# A nanobody against ribosomal protein bS6

The target is small ribosomal subunit protein bS6 from Clostridia.

Target sequence: MRNYEVVFVIRPDLEAEATTAVVEKFTQLITDQGGQVTRVDQWGKKRMAYEVRKYREGYYVLVEFKGTPAVAQELERVLKISDDVIRYLITRLEEEAS

Starting nanobody, numbered sequentially along the chain: QVQLQESGGGLVQPGGSLRLSCAASGFTYPVIRDSWVRQAPGEGREWVSFIHRIFDTIYYADSVKGRFTIARDNVKNTLYLLMDSLKSDDTAVYYCAKAELLSPGYARRYWGQGTQVTVSS

Here is the predicted structure of the unmutated complex.
Amino acid sequence: MRNYEVVFVIRPDLEAEATTAVVEKFTQLITDQGGQVTRVDQWGKKRMAYEVRKYREGYYVLVEFKGTPAVAQELERVLKISDDVIRYLITRLEEEAS
Amino acid sequence: QVQLQESGGGLVQPGGSLRLSCAASGFTYPVIRDSWVRQAPGEGREWVSFIHRIFDTIYYADSVKGRFTIARDNVKNTLYLLMDSLKSDDTAVYYCAKAELLSPGYARRYWGQGTQVTVSS
């Protein structure tokens, strides 16, 4: 099991209920693949420095989870083909004490 | 050797203000996230605020939004949390955490030792 962070950006023109459904889709996907969601932070709508897919803002979500590399790979696959996600980044996160 | 050192905690009355500082040194690679995390006795950790440098975005927990401000001073390599309108519920140990991007898709998160904030009349 490894620690991961995913940030994904949902298209800003969805209604609040639809936006929540997208967040739940991906957190459920992680769980369905055998991962454990440890943190969900919804940043809300934020302006982007550059236009992405004709949008200058997006609804930002951060999820931390524990999982195998296969969980992260399946998450990336589904994020990549989702019409509702305009940007994403998955990062493996190693914890250290200073 | 990465070092994170928090300071600025203390005892303050309800409605008061504090500024927390996190002095950082020893990073070899770019820092991509700067965070303040708090933990009250017997409770889990709460992510109070963070800066995600890749997305150039700032997050605040709903419990502190409008009262707390996160800021960086790149010259001094110091992260701040400006805390206004403090409440008893803000009593906790406050930790600085930073994530260093070691390679594409791979980051390491470091934690400071914490500074105590106590809000009591």

All structures and binding outcomes here are predictions, with no experimental measurements behind them.

## CDR2 and CDR3 along the target's strands

Trial 1 makes H52N/R109K in the template, meaning the best design so far. Binder H52 hydrogen-bonds to target E5 and rests on W43. Binder R109 forms salt bridges with target E64 and E95 and backbone hydrogen bonds with E94 and E96. The variant is predicted to bind far worse. It has no reliable pose, and the two mutations cannot be judged separately.

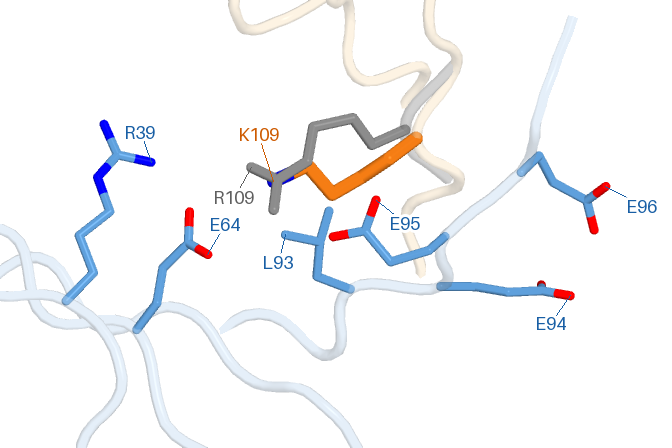
R109K laid onto the template's pose near target E64 and E95, with the old side chain gray, the new one orange and target residues blue. In every panel, a dashed line is a polar contact in that particular model; only those that persist from model to model count as bonds in the text.

Trial 2 makes A107V in CDR3, where the alanine's backbone pairs with target R92 and E94. When it is modeled, the complex is about as stable as before. The valine keeps the pairing and adds packing on target T91 and L93, while binder H52 loses its hydrogen bond to target E5. Gain and loss may cancel, and the template keeps alanine.

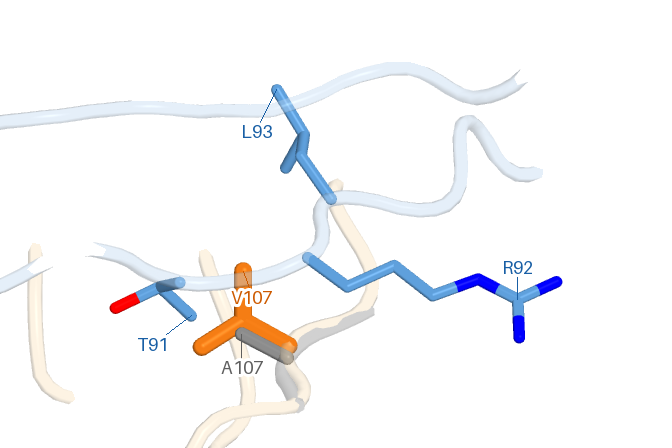
A107V beside target T91, R92 and L93.

Trial 3 makes T57E/G105P. Binder T57 lies against target W43 and K46, and the backbone of binder G105 bonds to that of target R92. Introducing the pair is expected to lower binding. No dependable pose emerges. Proline lacks an amide hydrogen and could disturb backbone pairing, but the glutamate may also be responsible.

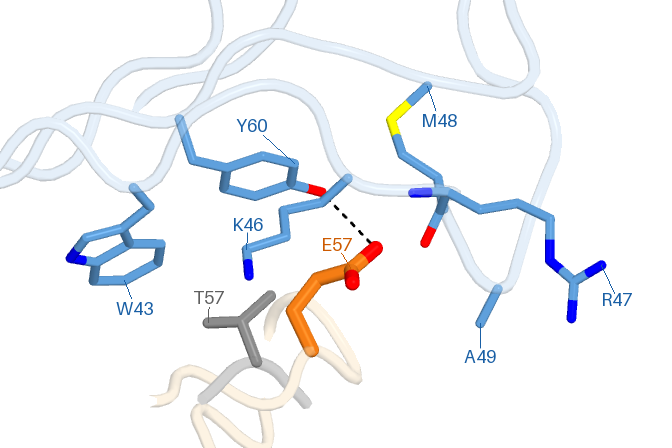
T57E near target W43, K46 and Y60.

Trial 4 makes R109S, replacing the arginine that bridges target E64 and E95. By the model's reckoning, this variant is a far weaker binder than the template. Its placement is uncertain, but a short, neutral serine presumably cannot engage both carboxylates.

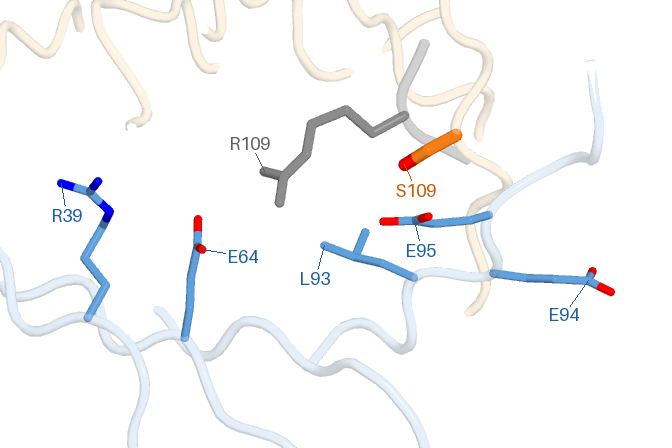
R109S near target R39, E64 and E95.

## The CDR2 face and its surroundings

Trial 5 makes H52W at the histidine that touches target E5 and W43. The mutation is predicted to impair binding severely. There is no trustworthy pose to inspect, though the indole may be too bulky for a site that suits a small polar ring.

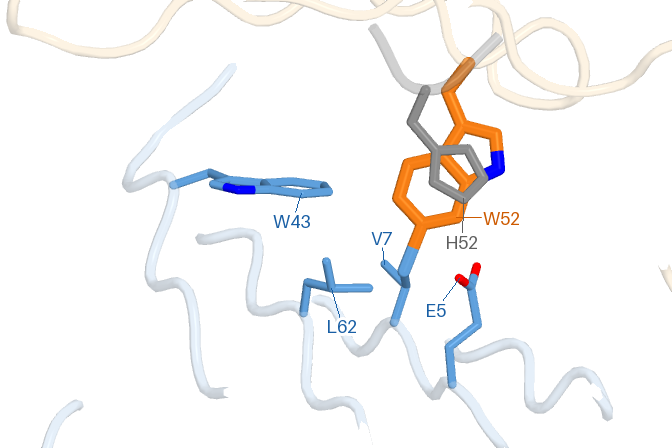
H52W among target E5, V7, W43 and L62.

Trial 6 makes I54L/R108Q. Binder I54 touches target L89, while binder R108 lies along target E94 and E96, forming a salt bridge with the former. The variant is computed to bind far worse and cannot be placed with confidence. Losing a positive charge beside these acids is a plausible cause, although the leucine is not tested alone.

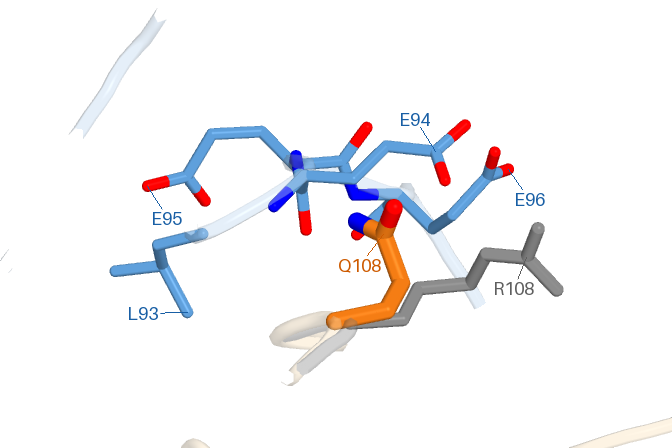
R108Q laid onto the template's pose beside target L93 through E96.

Trial 7 makes H52N/F55I. The histidine bonds to target E5, and the phenylalanine covers target V7, Y60, R87 and L89. When the pair is modeled, the complex is greatly destabilized. The pose is unresolved, and either smaller side chain could fall short of its partners.

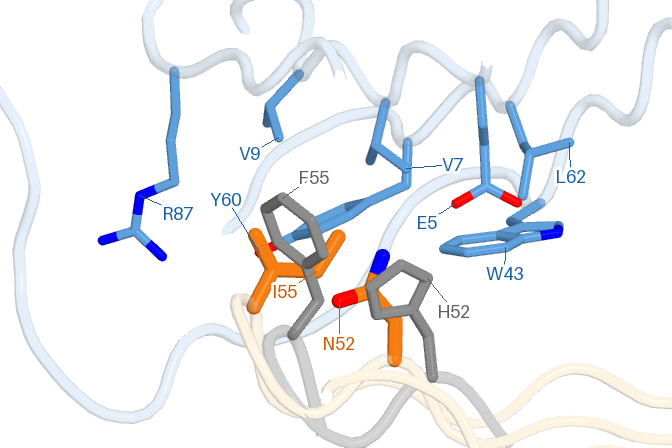
H52N/F55I near target E5, V7, W43, Y60 and R87.

Trial 8 makes I32Y/H52N, pairing the same histidine mutation with one at a CDR1 residue that has no steady target contact. Introducing them is expected to lower binding sharply, again without a reliable pose. All three variants containing H52N fare badly, which casts suspicion on it without isolating it.

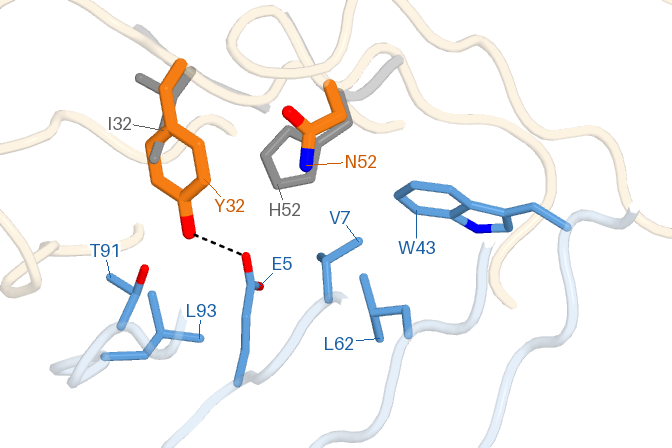
I32Y/H52N with target E5, W43, T91 and L93.

Trial 9 makes R53S/I58T in CDR2. Binder R53 has no lasting target contact, and binder I58 only grazes target K46. By the model's reckoning, the variant is a stronger binder than the template. The new residues touch the target just as little, so the contacts do not explain the gain. Both mutations enter the template.

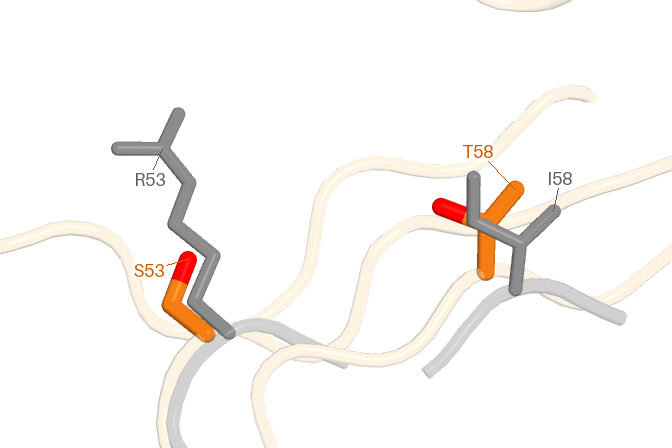
R53S/I58T, with no target residue close enough to be drawn.

Trial 10 makes F55K/G105Y, changing the ring that covers the patch around target V7 and Y60 and the glycine paired with target R92. The combination is predicted to impair binding greatly. The tyrosine keeps the backbone bond, but the lysine loses the ring's packing and sits near target R87. Lost packing and charge repulsion are likely causes, though the tyrosine may contribute.

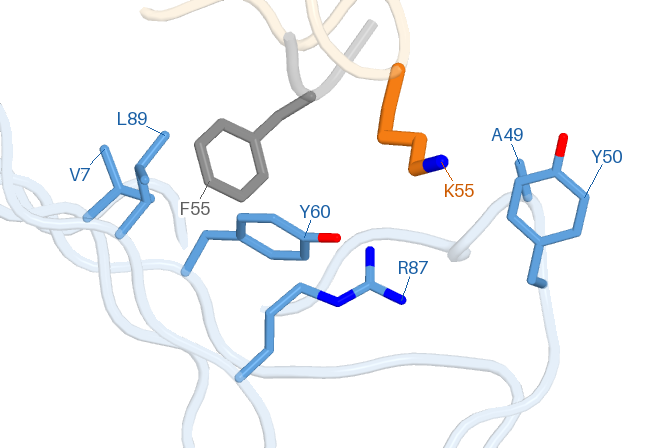
F55K near target V7, Y60, R87 and L89.

## Charged and nonpolar patches on the target's sheet

Trial 11 makes R33E in CDR1. The arginine forms salt bridges with target E5 and E64 but also lies near target R39. The variant is predicted to bind better, and it becomes the template. The glutamate now sits close to those same two acids, so its contacts do not explain the result. Relief of repulsion from target R39 is one possibility.

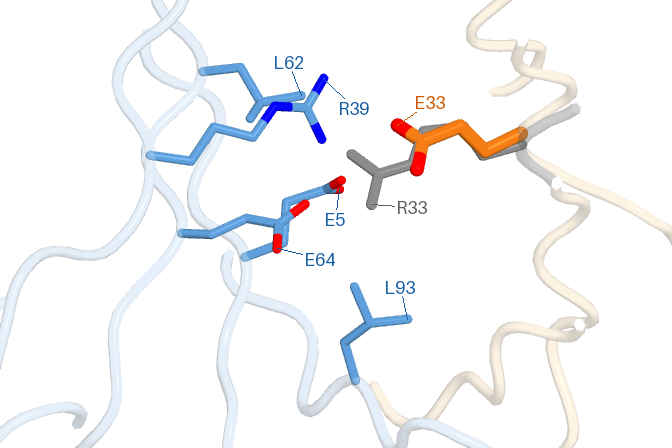
R33E near target E5, R39 and E64.

Trial 12 makes F55I/T57V. In this template, binder F55 touches target V7, W43, Y60, R87 and L89, and binder T57 touches target W43 and K46. When the pair is modeled, the complex is strongly destabilized. The isoleucine no longer reaches target R87 or L89, and the valine trades target K46 for Y60. Nonpolar character alone seems insufficient, perhaps because spanning this patch takes a ring.

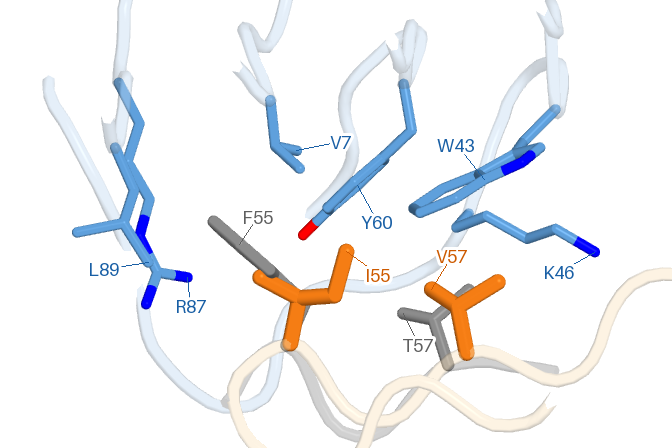
F55I/T57V with target W43, K46, Y60, R87 and L89.

Trial 13 makes R109K alone, at the arginine linking target E64 and E95. Introducing it is expected to lower binding greatly. The pose shifts: the lysine pairs with target E5, and its backbone bonds move from target E94 and E96 to R92 and E94. Since the charge is unchanged, arginine's reach and branched hydrogen-bonding group probably help hold CDR3 in register.

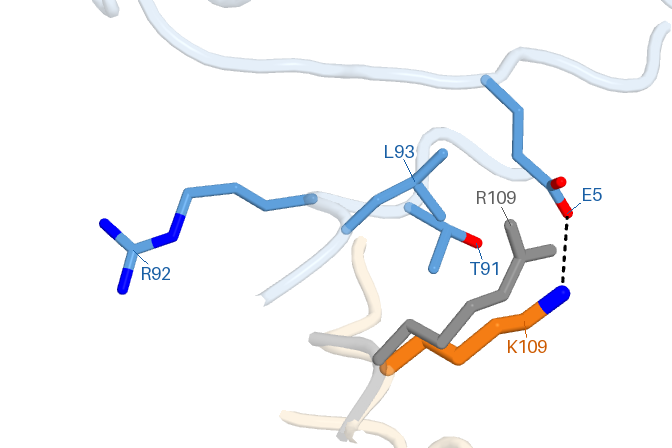
R109K near target E5, T91, R92 and L93, with the old binder laid onto the new pose.

Trial 14 makes E33F/G105N. The glutamate lies near target E5 and E64, and the glycine pairs with target R92. By the model's reckoning, this is a weaker binder than the template. The phenylalanine finds no steady partner, while the asparagine bonds to the backbone of target Y88 and I90 in a shifted pose. Binder W47, F50 and H52 each lose a contact, which may outweigh those gained.

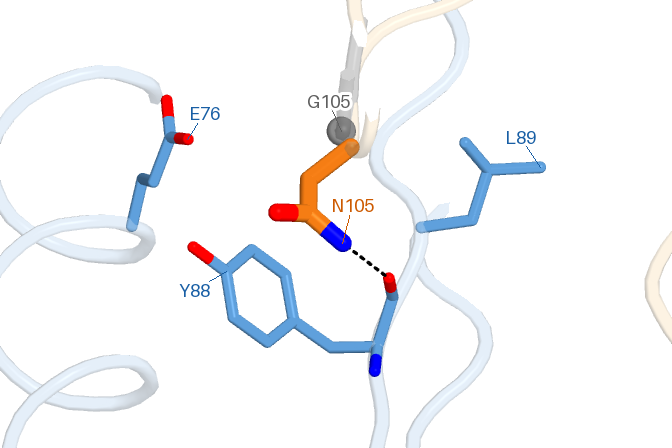
G105N near target E76, Y88 and L89, with the old binder laid onto the new pose.

Trial 15 makes F55Y/Y59N. Binder F55 spans the patch around target V7 and Y60, and binder Y59 rests on target D41 and W43. The pair is predicted to make little difference to binding and is not kept. The new tyrosine retains target V7, W43 and Y60 but loses R87 and L89, and the asparagine only brushes the target. A new hydrogen bond from binder T57 to target K46 may help compensate. Losing those two ring contacts therefore seems insufficient to explain trial 12.

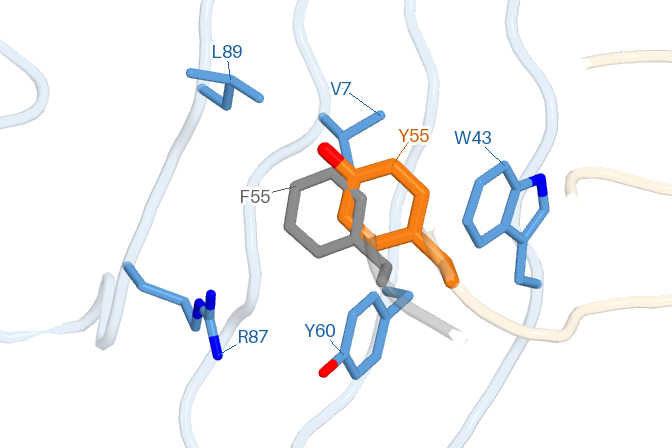
F55Y among target V7, W43, Y60, R87 and L89.

Trial 16 makes F50R/R109Y. Binder F50 lies against target R39, W43 and L62, while binder R109 bridges target E64 and E95. The variant is computed to bind far worse. The new arginine forms salt bridges with target E5 and E64 but approaches target R39, and the tyrosine keeps the backbone bonds without the salt bridges. Ion pairs from position 50 apparently cannot replace what the two original residues provide.

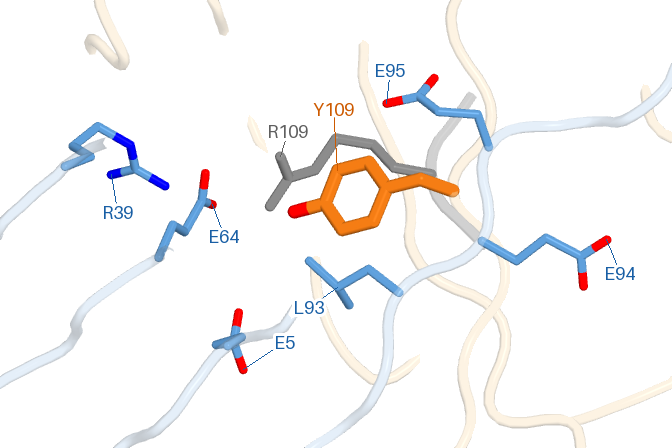
R109Y near target E64, L93 and E95.

## CDR3 beside the target's acidic tail

Trial 17 makes Y110H, where the tyrosine leans on target E96. When it is modeled, the complex is essentially unaffected. Histidine makes the same contact, suggesting that either ring serves, and the template stays unchanged.

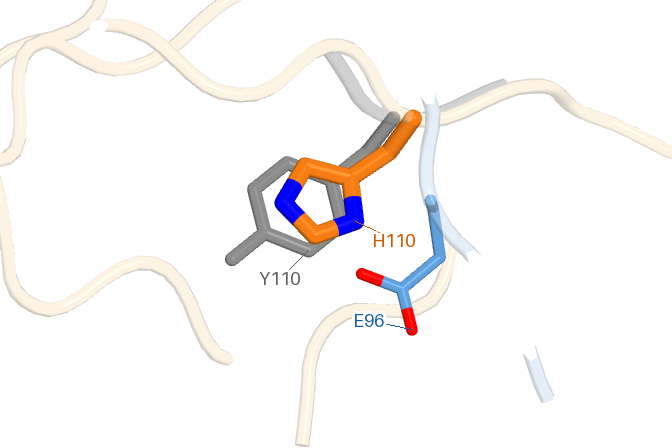
Y110H beside target E96.

Trial 18 makes R108Y. In this template, the arginine lies against target E96 and forms a salt bridge with it. Introducing tyrosine is expected to lower binding sharply. No reliable pose results, but together with trial 6 this suggests that the acidic tail favors a positive partner here.

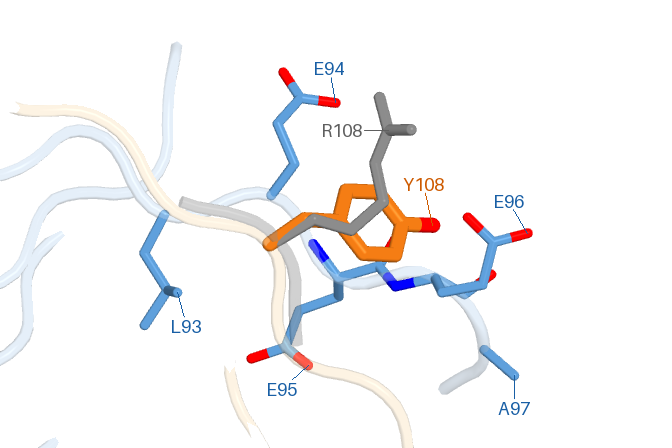
R108Y laid onto the template's pose beside target L93 through A97.

## The interface as a whole

The best design carries R33E/R53S/I58T. It is predicted to bind far better than the start, with moderate confidence in the modeled interface.

Final sequence: QVQLQESGGGLVQPGGSLRLSCAASGFTYPVIEDSWVRQAPGEGREWVSFIHSIFDTTYYADSVKGRFTIARDNVKNTLYLLMDSLKSDDTAVYYCAKAELLSPGYARRYWGQGTQVTVSS

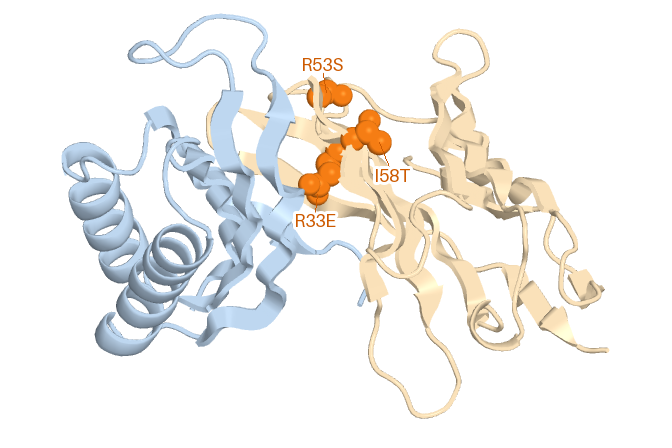
The whole final complex, with the target pale blue, the binder pale orange and the side chains of R33E/R53S/I58T as orange spheres.

The predictions favor a CDR3 whose backbone, at positions 105, 107 and 109, pairs with target R92, E94 and E96. They favor arginine at binder positions 108 and 109 to meet the target's glutamates, and even lysine substitutes poorly at 109. Valine at 107 and histidine at 110 are tolerated.

In CDR2, they favor histidine at 52 against target E5 and W43. Paired mutations also suggest keeping aromatic rings at binder positions 50 and 55, over target V7, W43, Y60 and L62. Glutamate is preferred to arginine at binder position 33, and S53 with T58 is preferred to the starting pair, though the contacts explain neither preference. The changes to avoid are tryptophan at 52, loss of either arginine at 108 or 109, mutations that shift the CDR3 register, and probably a positive charge facing target R87.